The target is a GTP cyclohydrolase 1 type 2 homolog from Thermodesulfobacteriales.

Target sequence: MEIAVEDICQWVEEWAPAGWAEEWDNVGLQFGSLRAPVRHLGLALELTPAVAKWVREEKIDCLLTHHPVFFRPLKRLSAEDPWEALILGLIREGVTVVSYHTNLDVAPGGVTEALGKGLGLRMGEPLRPRKEDPRVGLGRLAEVPEPLSLAELAERLARLVKAPVFLVGEGELRLRRVALCAGSGMDLLPEVLQNQAQAFITGDVKHHAARVAEVSGVALVVSDHYALEEYFWQKLARKIAQEFPAIRVSYFRGKGPFQQILPKEA

Starting nanobody binder, numbered sequentially along the chain: QVQLQESGGGLVQAGGSLRLSCAASAATSSFNYEGWYRQAPGKERAAAAAAFLTGNTYAADSVKGRFTISRDNAKNTVYLQMNSLKPEDTAVYYCAADEGGDYDADYWGQGTQVTVSS

Co-folded model of the target and the binder:
């Protein structure tokens, strides 16, 4: 049985249609061919020089990323631009690249919902649901099934995503209802307030936005954007391997661009 | 592995009422989501009403104020009370539920026909 890139795409789009992506987004084929055969599928959160090197060394036929390669139309691809040269290299090697981004963020069983389940939460509805299907949308409300403090939730997140976590709020606050948005979710703060969530788990929080949440009585549990999204991407690799046993599936374990440096104690 | 069974459909005159039931083979208190979808002839299946574990409910604009979802956890049953029915409410109604599994968590009933005559 020969698997083509389009077979994998069809499987993803059955449960997370491309049409669920935000209007500004660019999901689906980035470059290559949907008809290309796939013997070795690679998953990575995003394309980087390290990922491109890995793709070539492992002889990966198709790369599936969460973050699109192209967000804006290109007028040219030039070998003089280091980023464009990296793309040109992959094209010359015959690699197909596909991305699924905000359609997976909004989907039931997608990026944010998986994060909440991994934290042991009971998952509710999206913070910003689609009009036609209330299970689809940005962010998630969640209920805490057992007594849990803000500090304990933060510790769970740190262990789950293996990244530092920052708190805004009182560590002893007992939680019943929380909200989540993996990646960058602070523009959902109005919906967090409207739904009376006590804490919001997200990334990419600017200082002023953190102060607004604090004054509004909403605690924050903040971690790295990459780490928050990678949790789901690892699970997706395993699921695709189960669904398509005829192909080899490999996962690139990477890091986000930030690294933490703490001063040493005297 | 949860099985859902709808009942209560049928033929009713415009302005009438029906109550749909959805019996579950597992405790409904364990569900994160329970809802009713409908598919009219030549149309795509769309959500009509739903209840979430948070206590929040959803109703499509076309049915707001007329349809009410409720739950009897002792009987593992979800109800859809449909009042002031209109011919455009004619559809096959499906019960759906989610226990919070990955990607493929939804359980669906077989559907029950509701026909509203003018």

Everything said here about structures and binding is computed, not measured.

In trial 1, does swapping tyrosine 58 to lysine in CDR2 make the binder stickier to the target?

Prediction: No, far less sticky, so the starting design remains the current lead. Tyr58 rests against the target's Pro134 and hydrogen-bonds to the backbone of Lys131. The lysine variant has no reliable placement, perhaps because a flexible, charged chain cannot cover proline as a ring does.

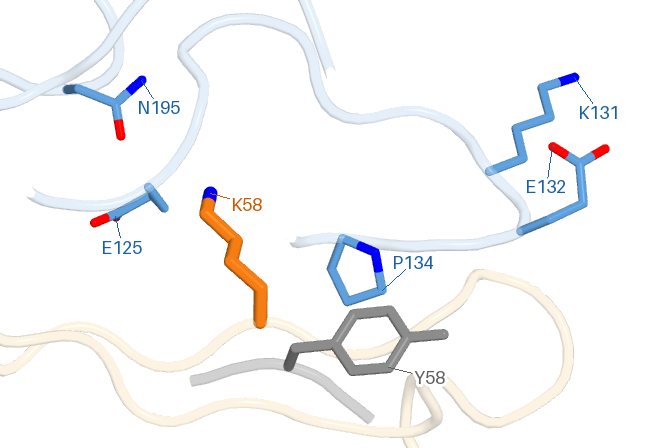
Tyrosine 58 to lysine near the target's Lys131 and Pro134, with the old side chain gray, the new one orange and target residues blue. In every panel, a dashed line is a polar contact in that particular model; the discussion ignores those that don't recur across predictions.

Does trial 2, tyrosine 33 to leucine in CDR1, weaken or strengthen binding?

Prediction: It weakens binding greatly. Tyr33 lies against the target's Arg135, and with leucine the complex becomes uncertain. Aromatic rings can stack with arginine's flat, charged tip, which may be what leucine fails to replace.

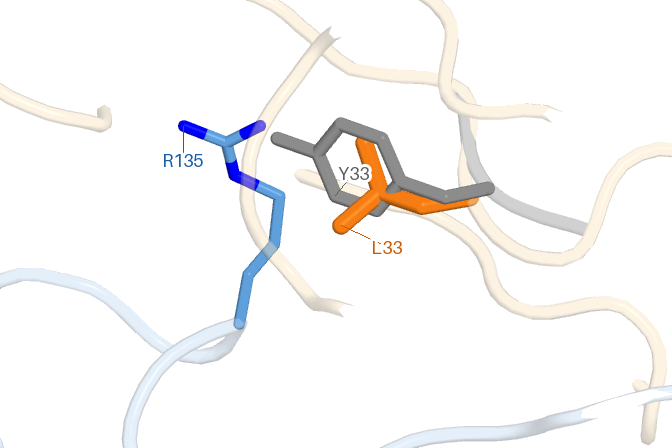
Tyrosine 33 to leucine, overlaid on the earlier design's pose, beside the target's Arg135.

Suppose trial 3 swaps tyrosine 33 to glutamate. What happens to binding?

Prediction: Binding decreases sharply. Glutamate could in principle pair with the target's Arg135, yet no dependable pose emerges. Together with the leucine result, this suggests that the position needs the ring.

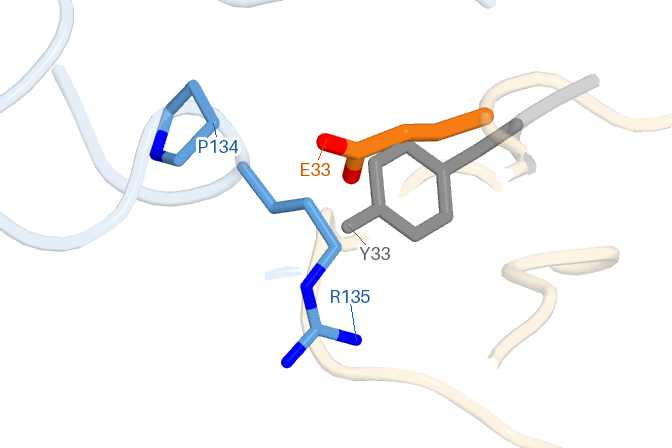
Tyrosine 33 to glutamate, overlaid on the earlier design's pose, near the target's Pro134 and Arg135.

Is trial 4, asparagine 32 to lysine in CDR1, good or bad for binding?

Prediction: Bad. Asn32 only grazes the target's Arg122 and Met123, yet the variant cannot be placed with confidence. So light a contact explains little, though a positive charge near Arg122 may be unwelcome.

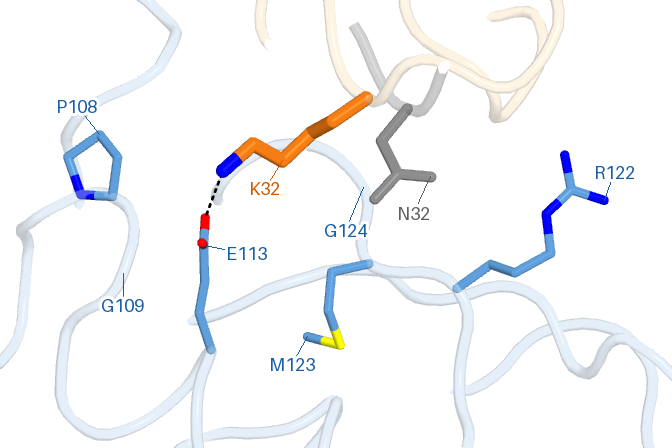
Asparagine 32 to lysine near the target's Glu113, Arg122 and Met123.

Could you tell me whether trial 5, leucine 53 to arginine in CDR2, loses or gains affinity relative to the current lead?

Prediction: It loses a great deal of affinity. Leu53 nestles against the target's Arg122, Met123, Gly124 and Glu143, whereas the arginine variant finds no convincing fit. A long, charged side chain probably suits this close packing poorly.

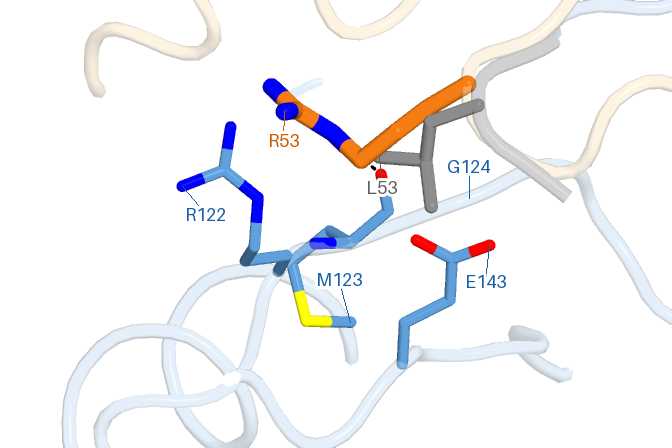
Leucine 53 to arginine beside the target's Arg122, Met123, Gly124 and Glu143.

In trial 6, does leucine 53 to aspartate make the binder stickier?

Prediction: No, much less sticky. The opposite charge also leaves the pose unresolved. With both Arg122 and Glu143 of the target nearby, either charge could meet repulsion, and nonpolar contact seems to serve better.

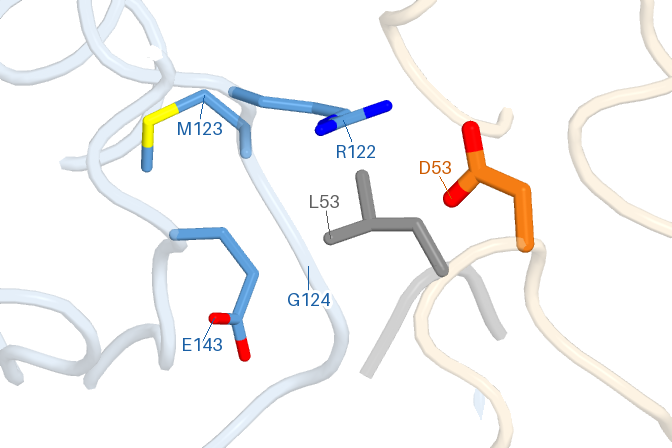
Leucine 53 to aspartate beside the target's Arg122, Met123, Gly124 and Glu143.

Does trial 7, threonine 54 to methionine in CDR2, weaken or strengthen binding?

Prediction: It weakens binding. Thr54 hydrogen-bonds to the target's Glu125, touches Glu143 and Arg177, and bonds to Arg177 through its backbone. The methionine variant has no trustworthy pose, plausibly because it trades a useful hydroxyl for extra length.

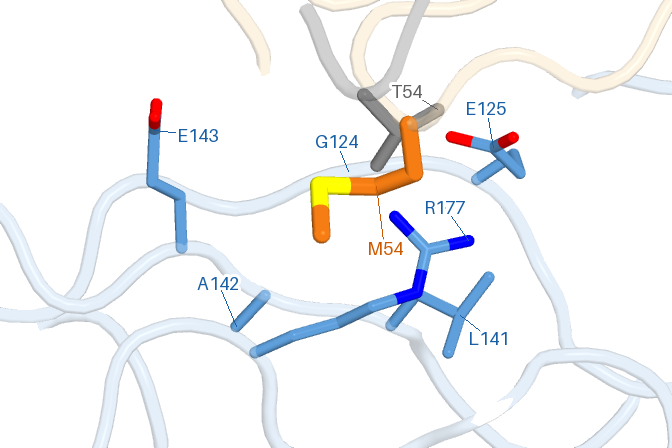
Threonine 54 to methionine among the target's Glu125, Glu143 and Arg177.

Suppose trial 8 swaps tyrosine 103 to phenylalanine in CDR3. What happens to binding?

Prediction: Binding increases greatly, and this variant becomes the current lead. Tyr103 contacts the target's Gly109, Phe232 and Lys239. Phe103 leaves Gly109, keeps the others and adds Trp15, Lys235 and Leu236. Without the hydroxyl, the ring appears to settle better into this largely hydrophobic patch between helices. Elsewhere, the binder's Ala47 gains a backbone hydrogen bond with the target's Glu132, while Ser30 loses one to the target's Arg122.

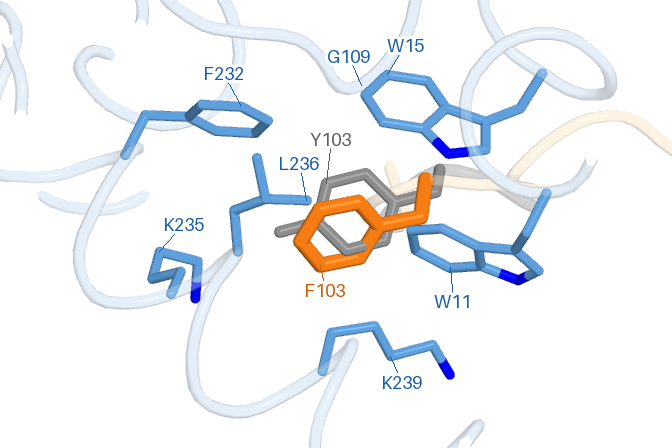
Tyrosine 103 to phenylalanine among the target's Trp15, Phe232, Lys235, Leu236 and Lys239.

Is trial 9, leucine 53 to valine in CDR2, good or bad for binding?

Prediction: Good, and the swap joins Phe103 in the current lead. Val53 keeps leucine's contacts with the target's Arg122 and Glu143 but lets go of Met123. The binder's Phe31 gains a backbone hydrogen bond to Arg122, while its Tyr37 and Ala47 lose their bonds to the target's Asp133 and Glu132, respectively. Valine stays nonpolar, unlike arginine and aspartate, and its smaller size may let CDR1 sit better.

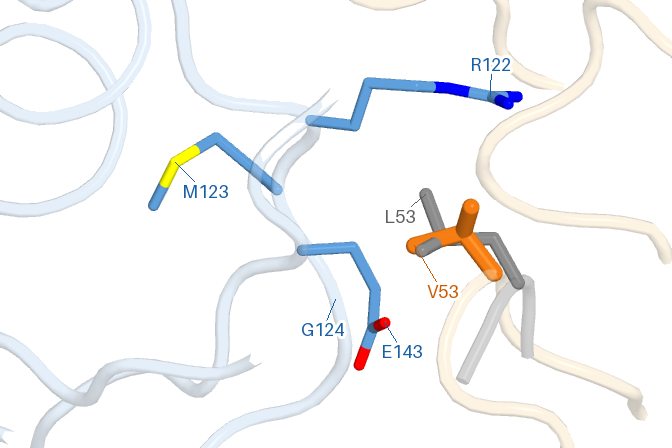
Leucine 53 to valine beside the target's Arg122, Met123 and Glu143.

Could you tell me whether trial 10, glycine 100 to serine in CDR3, loses or gains affinity?

Prediction: It loses affinity. Ser100 keeps glycine's backbone hydrogen bond to the target's Lys117, but neighboring Gly101 loses its own. The binder's Asn32 trades a hydrogen bond to Arg122 for contact with Met123, and its Tyr37 regains Asp133. Glycine's flexibility may help the loop follow the target's surface.

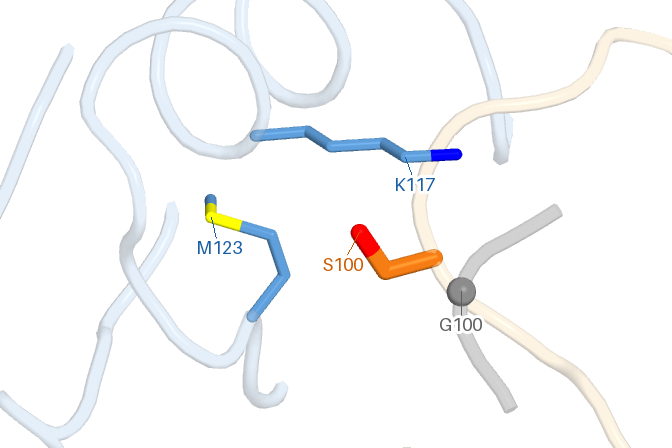
Glycine 100 to serine near the target's Lys117 and Met123.

In trial 11, does phenylalanine 52 to leucine in CDR2 make the binder stickier?

Prediction: No, far less sticky. Phe52 spans the target's Glu125, Pro134 and Arg135, and with leucine the binder's position is in doubt. Hydrophobicity alone seems insufficient without the broad, flat ring.

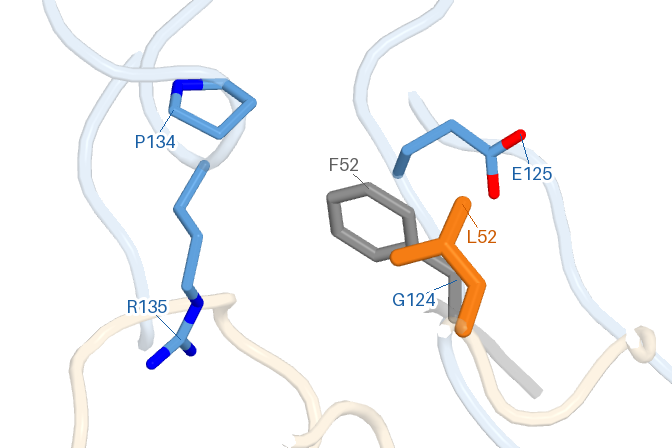
Phenylalanine 52 to leucine, overlaid on the earlier design's pose, near the target's Glu125, Pro134 and Arg135.

Does trial 12, aspartate 106 to leucine in CDR3, weaken or strengthen binding?

Prediction: It strengthens binding, so Leu106 joins Val53 and Phe103 in the current lead. Asp106 forms a salt bridge with the target's Arg135, whereas Leu106 leans against that residue. The binder's Tyr58 also loses its hydrogen bond to Lys131. These contacts do not readily explain the gain, but the binder's Asp104 pairs with Arg135 in this design, so another acid may be dispensable.

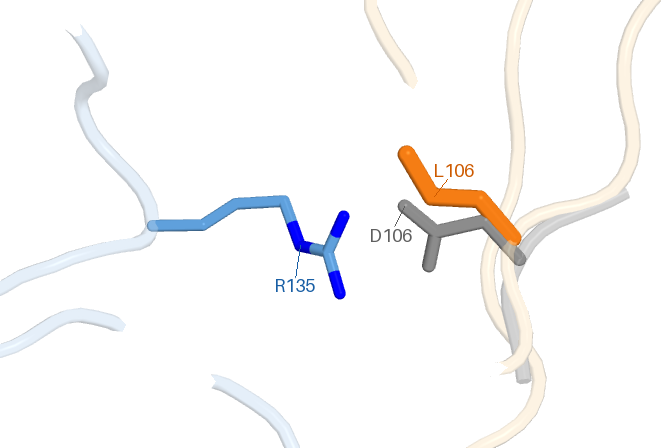
Aspartate 106 to leucine beside the target's Arg135.

Suppose trial 13 swaps threonine 54 to glycine in CDR2. What happens to binding?

Prediction: Binding decreases. Gly54 preserves the backbone hydrogen bond to the target's Arg177, but threonine's packing and its bond to Glu125 disappear. New contact between the binder's Asn56 and Glu125 does not make up for this. Since methionine also fares worse, a small side chain with a hydroxyl seems the best match.

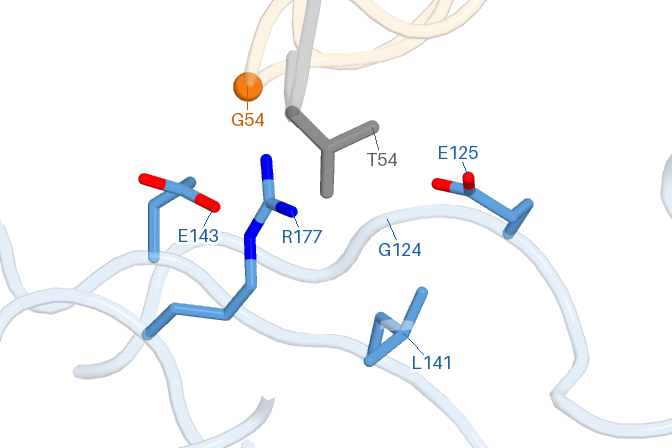
Threonine 54 to glycine among the target's Glu125, Glu143 and Arg177.

Is trial 14, asparagine 32 to lysine in CDR1 of the current lead, good or bad for binding?

Prediction: Bad. Asn32 now hydrogen-bonds to the target's Arg122, whereas Lys32 merely brushes Met123. The binder's Ser29 and Phe31 also lose their backbone bonds to Arg122, and relief of a like-charge approach between its Asp98 and the target's Glu113 does not compensate. As in trial 4, lysine may be repelled by Arg122.

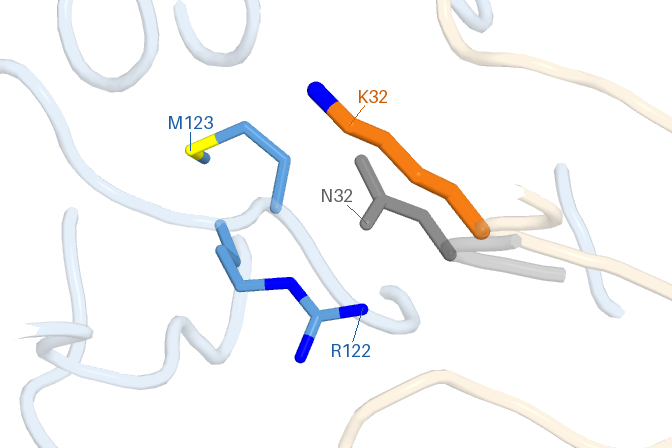
Asparagine 32 to lysine near the target's Arg122 and Met123.

Which design comes out best?

Prediction: The trial 12 design, carrying leucine 53 to valine, tyrosine 103 to phenylalanine and aspartate 106 to leucine. It is expected to bind far better than the starting design, and its interface is modelled with confidence.

Final sequence: QVQLQESGGGLVQAGGSLRLSCAASAATSSFNYEGWYRQAPGKERAAAAAAFVTGNTYAADSVKGRFTISRDNAKNTVYLQMNSLKPEDTAVYYCAADEGGDFDALYWGQGTQVTVSS

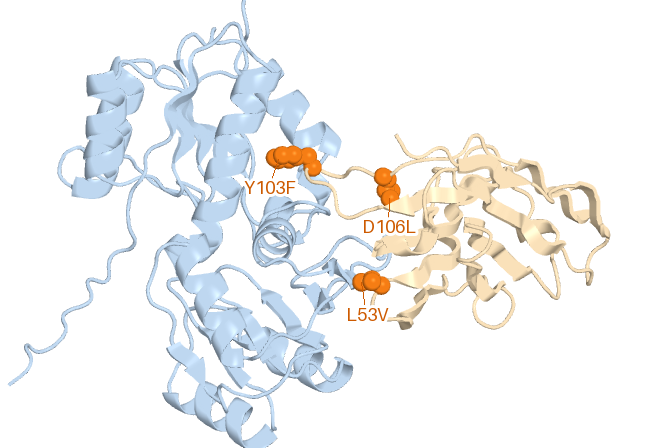
The final complex, with the target pale blue, the binder pale orange and the side chains that differ from the start as orange spheres.

What does this target want from a binder?

The predictions favor a hydroxyl-free aromatic ring at binder position 103, against the target's Trp15, Phe232, Leu236 and Lys239. They also favor rings at binder positions 33, 52 and 58 around the target's Pro134 and Arg135, with leucine rather than aspartate at 106.

Along the target's strands, the preferred binder residues are a compact nonpolar one at 53, threonine at 54 to bond with Glu125, and asparagine at 32, which joins the CDR1 backbone in holding Arg122. In CDR3, glycine at 100 is favored beside the target's Lys117. The binder's Asp102 and Asp104 supply modelled salt bridges, though no swap tests them.

The predictions argue against replacing those rings with nonaromatic side chains, putting either charge at 53 or lysine at 32, exchanging Thr54 for methionine or glycine, and introducing serine at 100.